# Substitutions in a minibinder against a CRM domain protein

The target is a CRM domain-containing protein from Actinomycetota, possibly a single domain of it. The binder is a 94-residue minibinder.

Target sequence: MALTGKQVRQLRSLAHHLNPIIHIGKFDITDALVKETEAALENRELIKCAVQDGSDLEAREAADMLAERTNADVVQVIGHRFSLYRESSRDDIEKIKLV

Starting binder sequence: SSEEETFEEDGVTVTLRVRLKGNRITASIEASNGEFQELARKAKGKPTKKDMEKLAERAKKNAAKSLSEKTLEKIAETLIRIAVKKGLVKLNNQ

Co-folded model of the target and the binder:
């Protein structure tokens, strides 16, 4: 189910305050990075990712690929950073209540 | 522009994609055994065959533990062939 425009705006506002925790370096995107991203999404639902200087991947391409592989939504792409959202299956975290 | 090829080697099905956007050539490798890579190489101008060869060698190194040598060589050959056949790169002497 696709996010609404209102929900995307909500998530962008929340993401503004995040620091990147997923970093795409010289190895670009591998299955290991995908697994790391899935775990981060499961724990936090909304994460910020950064394409570092060692990678020649374009941020939009990286965002689209990781979102596809992790079944997440791309919330925002700005510069070399992007944010992903996926509702967690966990019951023991404070989940984002989408508007 | 993008191009995709699929082959099977040693019981593993491999799908390869190559795309050019501006001066950036990107390769995607997806194998039925779980191996996955999305790699890019940015050139000063239009990428050359040598740029694709370097990208293909990175792919082989990344997958050396999960795929047979025969499969790795076929991956590299196919990536380069896709790039050259579809005009995504200049020949090495450019």
């Amino acid at each position: 189910m696709a996010l609404t425009g209102k929900q995307v705006r909500q998530l962008r506002s929340l993401a503004h305050h995040l620091n990147p925790i997923i970093h795409i370096g010289k190895f670009d995107i591998t299955d290991a990075l995908v697994k790391e991203t899935e775990a981060a999404l499961e724990n936090r639902e909304l994460i910020k990712c950064a394409v570092q200087d060692g990678s020649d991947l374009e941020a939009r391409e990286a965002a689209d690929m990781l979102a596809e592989r992790t079944n997440a939504d791309v919330v925002q792409v700005i510069g070399h950073r992007f944010s992903l959202y996926r509702e967690s299956s966990r019951d023991d975290i404070e989940k984002i209540k989408l508007v | 522009s993008s191009e995709e090829e699929t082959f099977e080697e040693d019981g593993v099905t491999v799908t390869l994609r190559v795309r050019l956007k501006g001066n950036r050539i990107t390769a995607s490798i997806e194998a039925s055994n779980g191996e996955f890579q999305e790699l890019a190489r940015k050139a000063k101008g239009k990428p050359t065959k040598k740029d694709m060869e370097k990208l293909a060698e990175r792919a082989k190194k990344n997958a050396a533990k999960s795929l047979s040598e025969k499969t790795l060589e076929k991956i590299a050959e196919t990536l380069i062939r896709i790039a050259v056949k579809k005009g995504l790169v200049k020949l090495n002497n450019q």

The target's site comprises two loop stretches, K26 to T30 and D56 to E58, and the helical residues D31, V34, E61, M65 and R69. It mixes acidic and hydrophobic side chains. The starting binder meets it mainly through strand 4, with further contacts from strands 2 and 3 and helix 1.

All structures and binding outcomes here come from computation, not measurement. Each candidate is made from and compared with the working design, the best so far, which is initially the starting binder.

## Candidate 1

What follows from R24K + K61R, in the binder's strand 3 and helix 1?

Prediction: Binding is reduced. Binder R24 hydrogen-bonds to the backbone of target D56 and rests against E58, whereas lysine forms salt bridges with target E58 and E61. Binder position 61 has no lasting contact in either form. New salt bridges evidently do not guarantee a gain, and the pair is dropped.

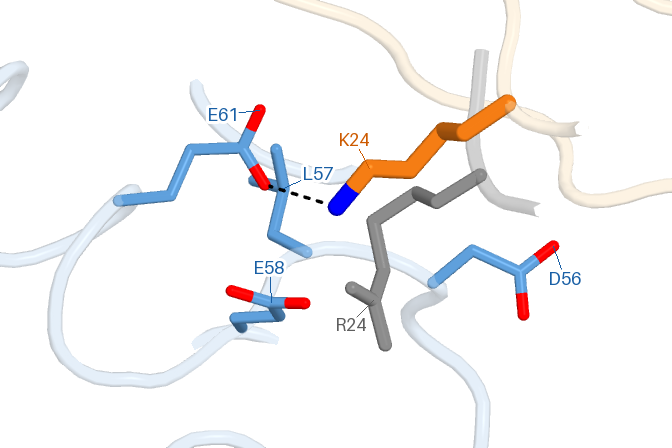
R24K, with the old side chain in gray, the new in orange, and target D56, L57, E58 and E61 in blue. In every panel, a dashed line is a polar contact in that particular model; a bond that most other predictions lack is treated as absent in the text.

## Candidate 2

How does the binder fare with N62S, in helix 1?

Prediction: The effect is strongly negative. Binder N62 only grazes target F27 and T30, yet with the shorter serine the binder cannot be placed reliably on the target. Such light contacts do not explain so large a loss. Asparagine stays.

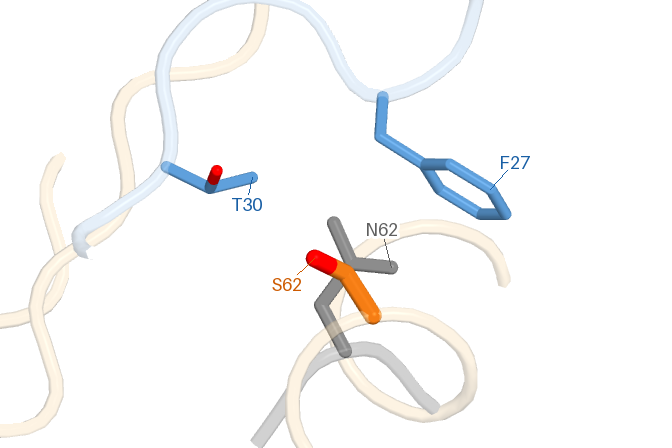
N62S beside target F27 and T30.

## Candidate 3

What does R24K + K49E do, in strand 3 and helix 1?

Prediction: This is expected to be a much weaker binder, and it is set aside. No dependable complex emerges. Binder R24 had touched target D56 and E58, while binder K49 had no steady partner. Added negative charge may be unfavorable against an acidic site, but K49E is not tested alone.

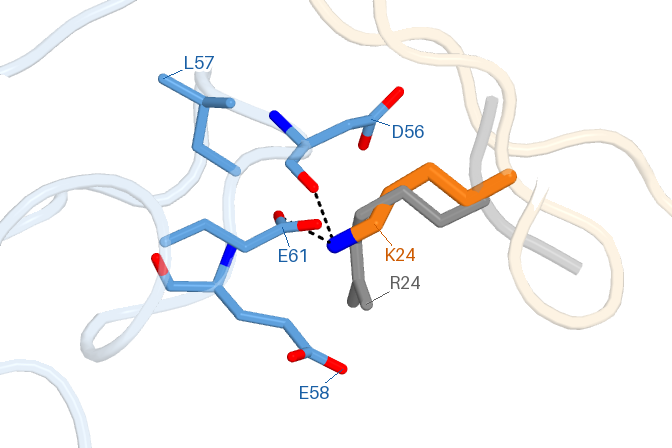
R24K near target D56, L57, E58 and E61.

## Candidate 4

What is the effect of R58K, in helix 1?

Prediction: A large gain makes this the working design. Like arginine, binder K58 hydrogen-bonds to the backbone of target K26 and forms a salt bridge with D28. Elsewhere, binder F36 gains a backbone hydrogen bond to target D31. The smaller cationic group may let strand 4 settle better, though the nearly identical contacts leave the size of the gain unexplained.

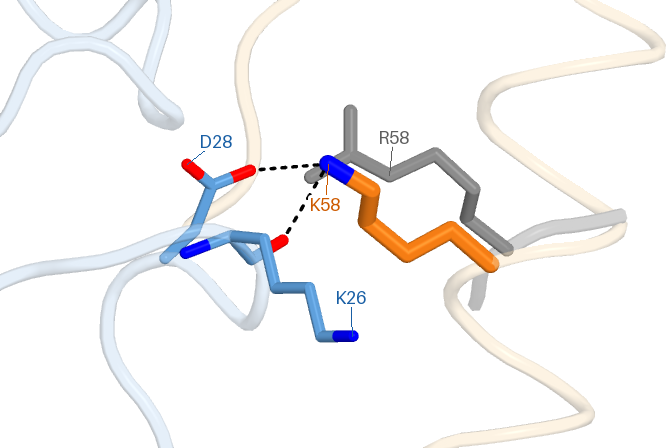
R58K with target K26 and D28.

## Candidate 5

How does R24K behave on its own?

Prediction: The effect is negative, so arginine stays. Binder position 24 again trades its hydrogen bond to the target's D56 backbone for salt bridges with E58 and E61, and binder N62 now leans on target T30. This isolates lysine as unfavorable here. Exposed salt bridges often barely repay the cost of shedding water, but the contacts alone do not establish the cause.

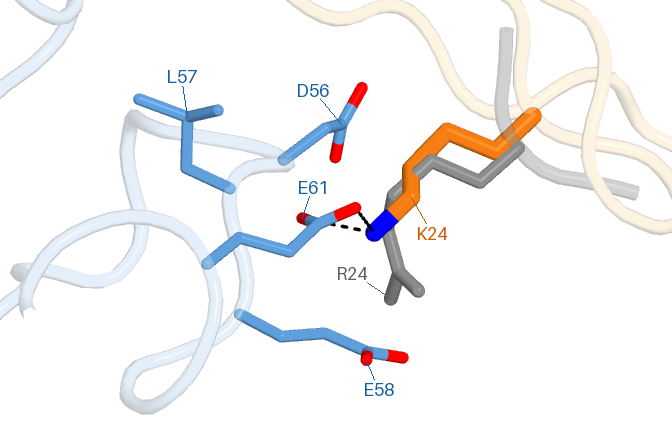
R24K among target D56, L57, E58 and E61.

## Candidate 6

What happens with A40E + K42T, both in strand 4?

Prediction: Binding is greatly reduced, and neither substitution is kept. Binder A40 lies against target D56 and L57, and the backbones of binder A40 and K42 hydrogen-bond to target D28 and D56, respectively. The candidate has no reliable bound arrangement. Glutamate plausibly crowds this spot and repels the aspartates, although threonine could also contribute.

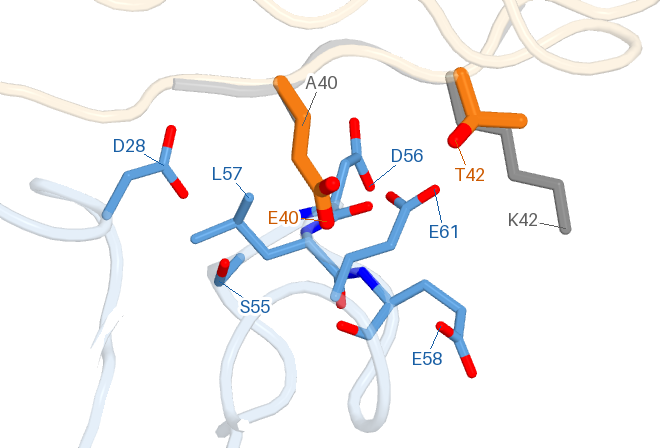
A40E + K42T laid onto the earlier design's pose, near target D28, D56, L57 and E58.

## Candidate 7

What comes of Q37V, in strand 4?

Prediction: A large loss results, and glutamine remains. Binder Q37 brushes target I29 and T30, while valine brushes only I29. Neighboring binder F36 also loses its recently gained backbone hydrogen bond to target D31. A residue with little direct contact may thus influence how its strand sits.

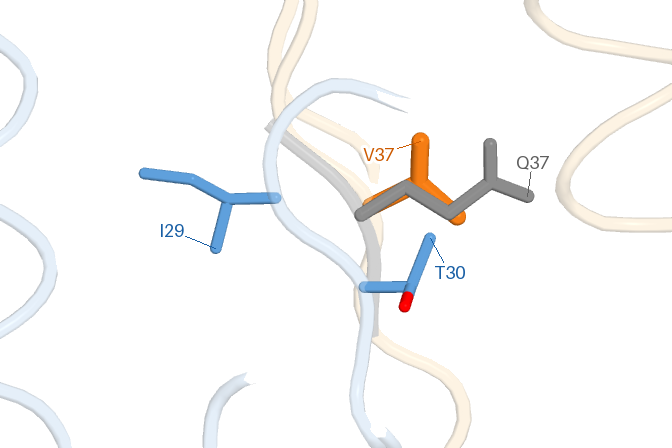
Q37V next to target I29 and T30.

## Candidate 8

How do the adjacent strand 4 substitutions E35R + F36I fare?

Prediction: The effect is strongly negative, and both are discarded. Binder R35 replaces a like-charge encounter with target D31 by a salt bridge, and binder E38 gains one with target R69. However, binder F36 had packed against target I29, D31, V34, M65 and R69, and isoleucine loses I29 and M65 while keeping the backbone bonds. The lost hydrophobic packing probably outweighs the better charge pairing, though the substitutions are not separated.

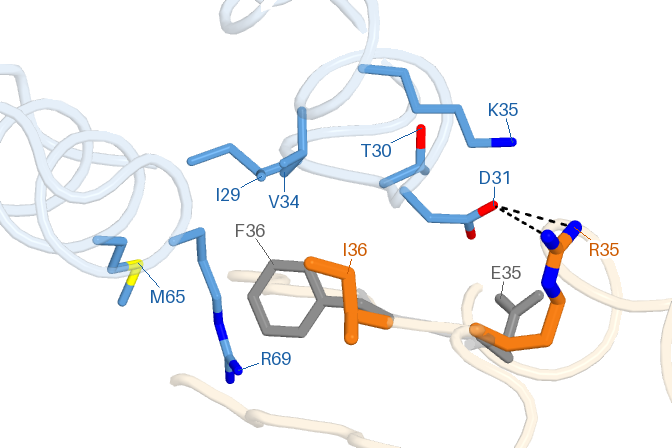
E35R + F36I with target I29, D31, V34, M65 and R69.

## Candidate 9

What does E35T + E38F do on the same strand?

Prediction: Binding is greatly improved, and this becomes the working design. Binder T35 only skims target D31, removing an acid from beside an acid. Binder F38 keeps the backbone pairing with target I29 and extends the packing from I29 and M65 to L57 and E61. Both relief of repulsion and burial of an aromatic ring plausibly help, but this pair cannot apportion the credit.

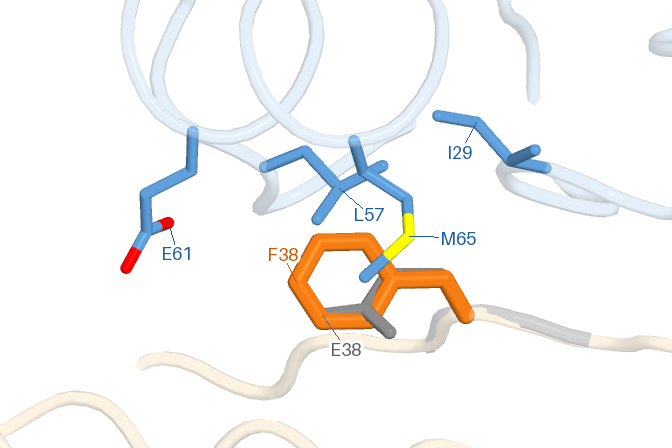
E38F with target I29, L57, E61 and M65.

## Candidate 10

What follows when F38Y adds a hydroxyl to the binder's ring?

Prediction: Binding is essentially unchanged. Tyrosine preserves the backbone bond to target I29 and the packing against I29, L57 and M65, losing only the E61 contact. Either ring appears to cover this hydrophobic patch adequately. The working design keeps phenylalanine.

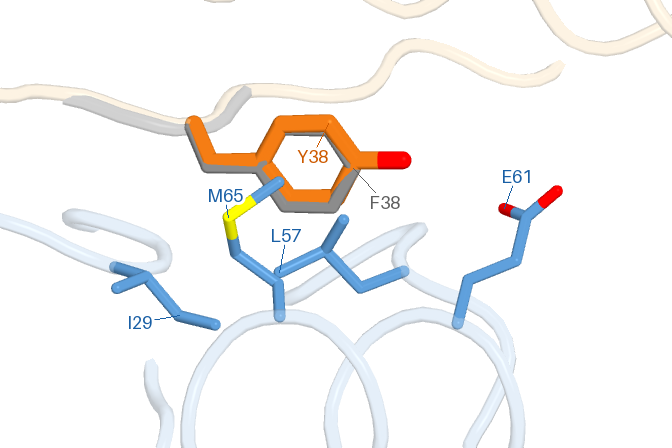
F38Y beside target I29, L57, E61 and M65.

## Candidate 11

How does F38Q compare at that position?

Prediction: A weaker binder is expected, so F38 stays. Glutamine retains the backbone bond to target I29, but its side chain packs only against M65. Together with the tyrosine result, this suggests that a broad nonpolar surface reaching target I29 and L57 adds something that backbone pairing cannot supply.

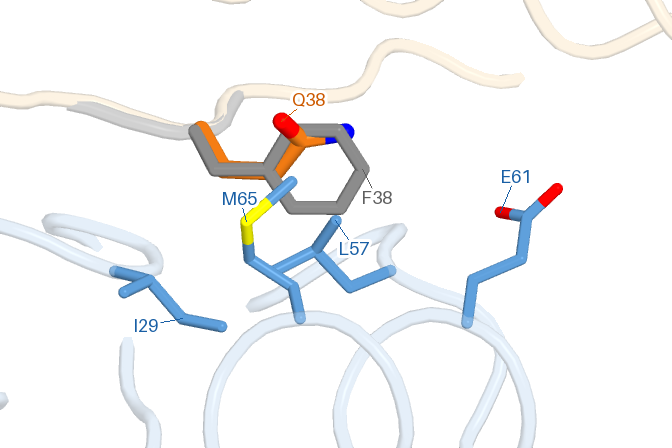
F38Q near target I29, L57, E61 and M65.

## Candidate 12

What is the result of Q37E + L39Q, in strand 4?

Prediction: The pair brings a loss and is dropped. Binder position 37 still lightly touches target I29 and T30, and position 39 still rests on target D28, so the contacts do not explain the result. An added acid near target D28 and D31, or the loss of leucine's nonpolar surface, could be responsible.

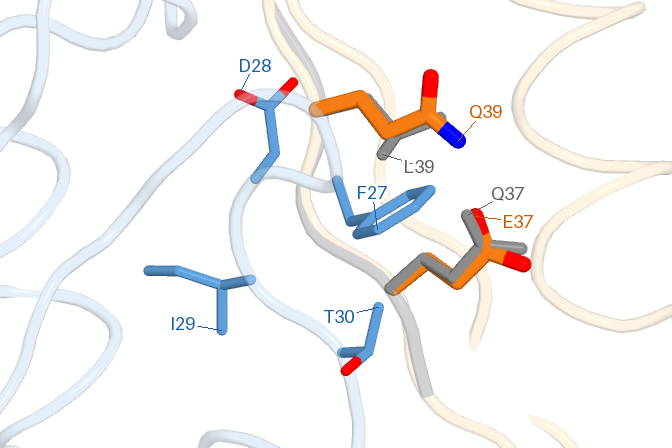
Q37E + L39Q along target F27, D28, I29 and T30.

## Candidate 13

What does T26K do in the binder's strand 3?

Prediction: The effect is about neutral, and threonine is retained. Binder T26 scarcely reaches target E61, whereas lysine lies against it and forms salt bridges with both E58 and E61. Binder K21 also pairs with target E61. The costs of desolvating and ordering flexible side chains may cancel the attraction.

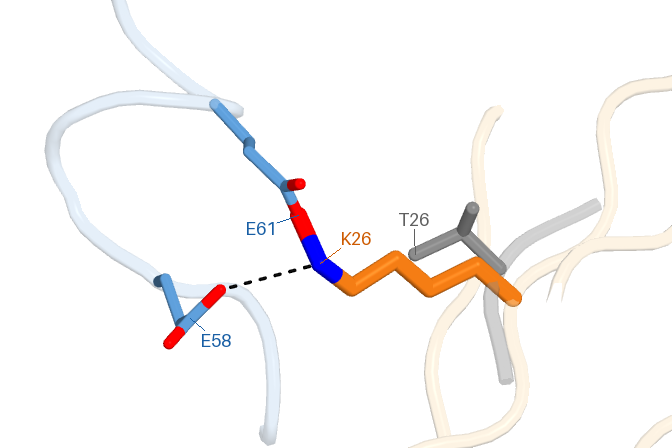
Binder T26K with target E58 and E61.

## Candidate 14

How does R24H + T35S fare, across strands 3 and 4?

Prediction: There is no clear gain or loss, so the working design stands. Binder R24, which by now also forms a salt bridge with target E58, gives way to a histidine that touches E58 and E61 and hydrogen-bonds to E61. The bond to the target's D56 backbone disappears. Binder S35, like threonine, just grazes target D31, suggesting that either small neutral residue serves.

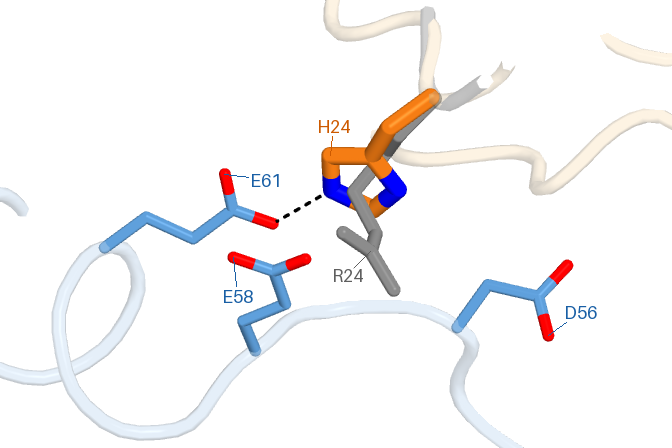
R24H beside target D56, E58 and E61.

## Candidate 15

What happens with L39E, in strand 4?

Prediction: A much weaker binder is expected, and leucine stays. Binder L39 rests on target D28, and with glutamate no trustworthy complex is found. Placing one carboxylate against another probably causes repulsion, at a target residue that also engages binder A40 and K58.

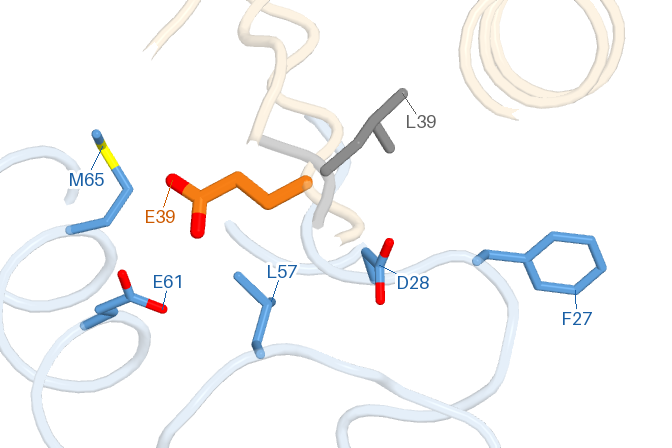
L39E laid onto the earlier design's pose, with target F27, D28, L57, E61 and M65.

## Candidate 16

What is the effect of K42I, farther along strand 4?

Prediction: Binding is sharply reduced, so lysine is kept. Binder K42 lies against target D56 and hydrogen-bonds to it through the backbone. With isoleucine, the binder's placement becomes uncertain. Isoleucine offers the same backbone groups, so lysine's positive charge or unbranched shape likely matters beside this acidic loop.

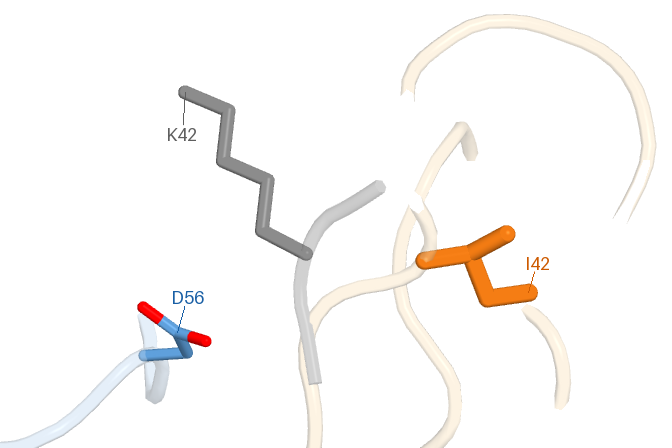
K42I laid onto the earlier design's pose, beside target D56.

## Candidate 17

What comes of R24F, in strand 3?

Prediction: Binding is about the same, and R24 remains. Phenylalanine barely reaches target D56 and E58, giving up arginine's hydrogen bond and salt bridge. Those contacts therefore seem dispensable, and losing the D56 bond cannot by itself explain the earlier loss with lysine.

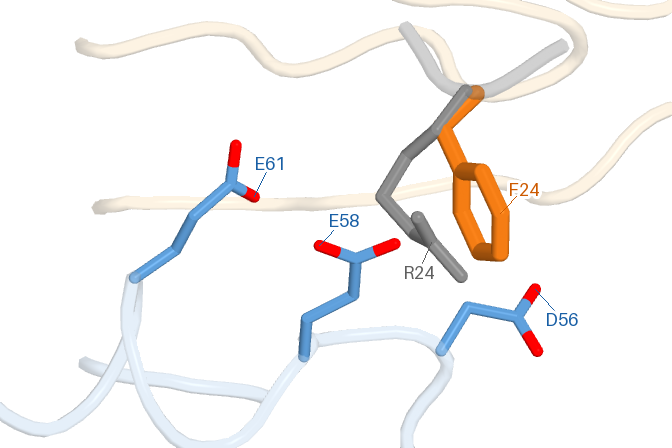
R24F near target D56, E58 and E61.

## Candidate 18

How does the binder respond to L39K + A40I, in strand 4?

Prediction: The loss is large, and the pair is discarded. Binder L39 and A40 had fitted against target D28, D56 and L57, but the candidate has no convincing bound position. Lysine could in principle complement target D28, so crowding by isoleucine is a reasonable suspect. Neither substitution is tested alone.

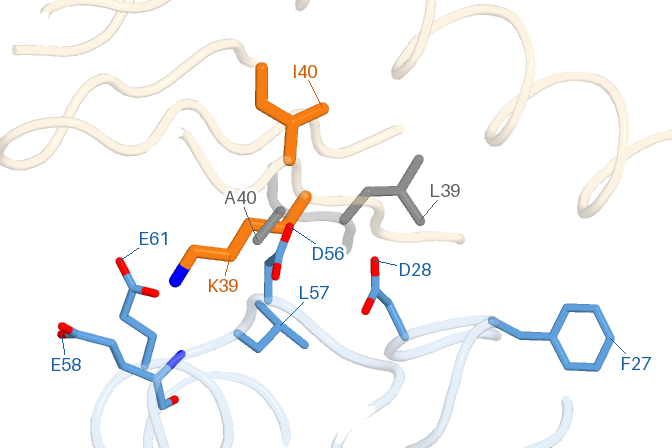
L39K + A40I laid onto the earlier design's pose, near target F27, D28, D56 and L57.

## Candidate 19

What follows from T26Y + E30D, both in the binder's strand 3?

Prediction: The effect is roughly neutral, and the working design is retained. Binder Y26 reaches beyond threonine to pack against target L57 and E61 and hydrogen-bond to E58, while binder D30 preserves the salt bridge with target R69. Binder R19 and K21 gain salt bridges with target E61, and binder Q37 bonds to the target's F27 backbone. In exchange, binder K58 loses its salt bridge with target D28, and binder N62 loses its hydrogen bond and packing with target F27. These changes may offset one another.

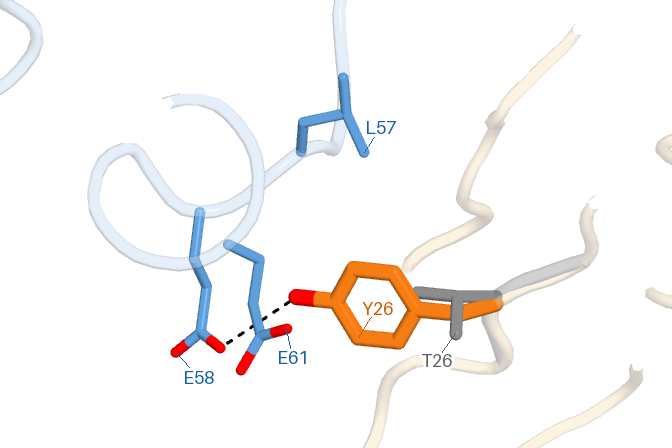
T26Y with target L57, E58 and E61.

## What this target wants from a binder

The best design overall is candidate 9, which carries E35T + E38F + R58K and is expected to be a much stronger binder than the start. Its interface is modelled with confidence.

Final binder sequence: SSEEETFEEDGVTVTLRVRLKGNRITASIEASNGTFQFLARKAKGKPTKKDMEKLAEKAKKNAAKSLSEKTLEKIAETLIRIAVKKGLVKLNNQ

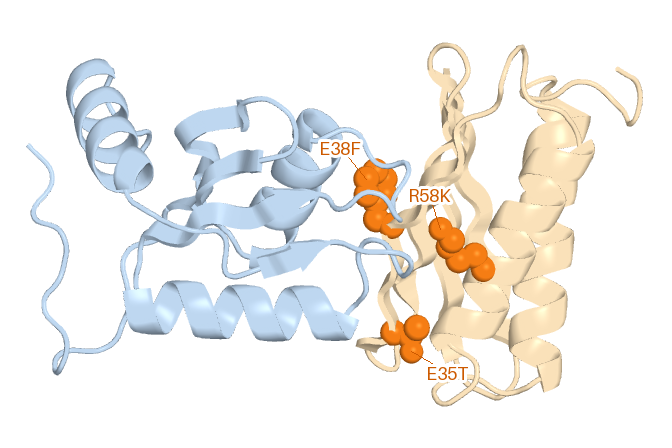
The whole final complex, with the target pale blue, the binder pale orange and side chains that differ from the start as orange spheres.

The predictions favor an interface carried by binder strand 4, whose backbone hydrogen-bonds to target D31, I29, D28 and D56. Its side chains supply the hydrophobic cover: phenylalanine at position 36 against target V34 and M65, and phenylalanine or tyrosine at 38 over target I29, L57 and M65. The rest of the favored strand has a small neutral residue at 35, glutamine at 37, leucine at 39, alanine at 40 and lysine at 42. The evidence for positions 35, 36 and 40 comes only from paired substitutions.

On binder helix 1, the predictions favor lysine over arginine at 58, facing target K26 and D28, and asparagine over serine at 62, beside target F27. Strand 3 is more tolerant. Position 24 accepts arginine, phenylalanine or histidine, though lysine brings a predicted loss, and either acid at 30 reaches target R69.

The predictions argue against acidic residues along binder positions 35 to 40, bulk at 40, and removal of either aromatic ring. Extra salt bridges to target E58 and E61 bring no predicted gain in any candidate that adds them.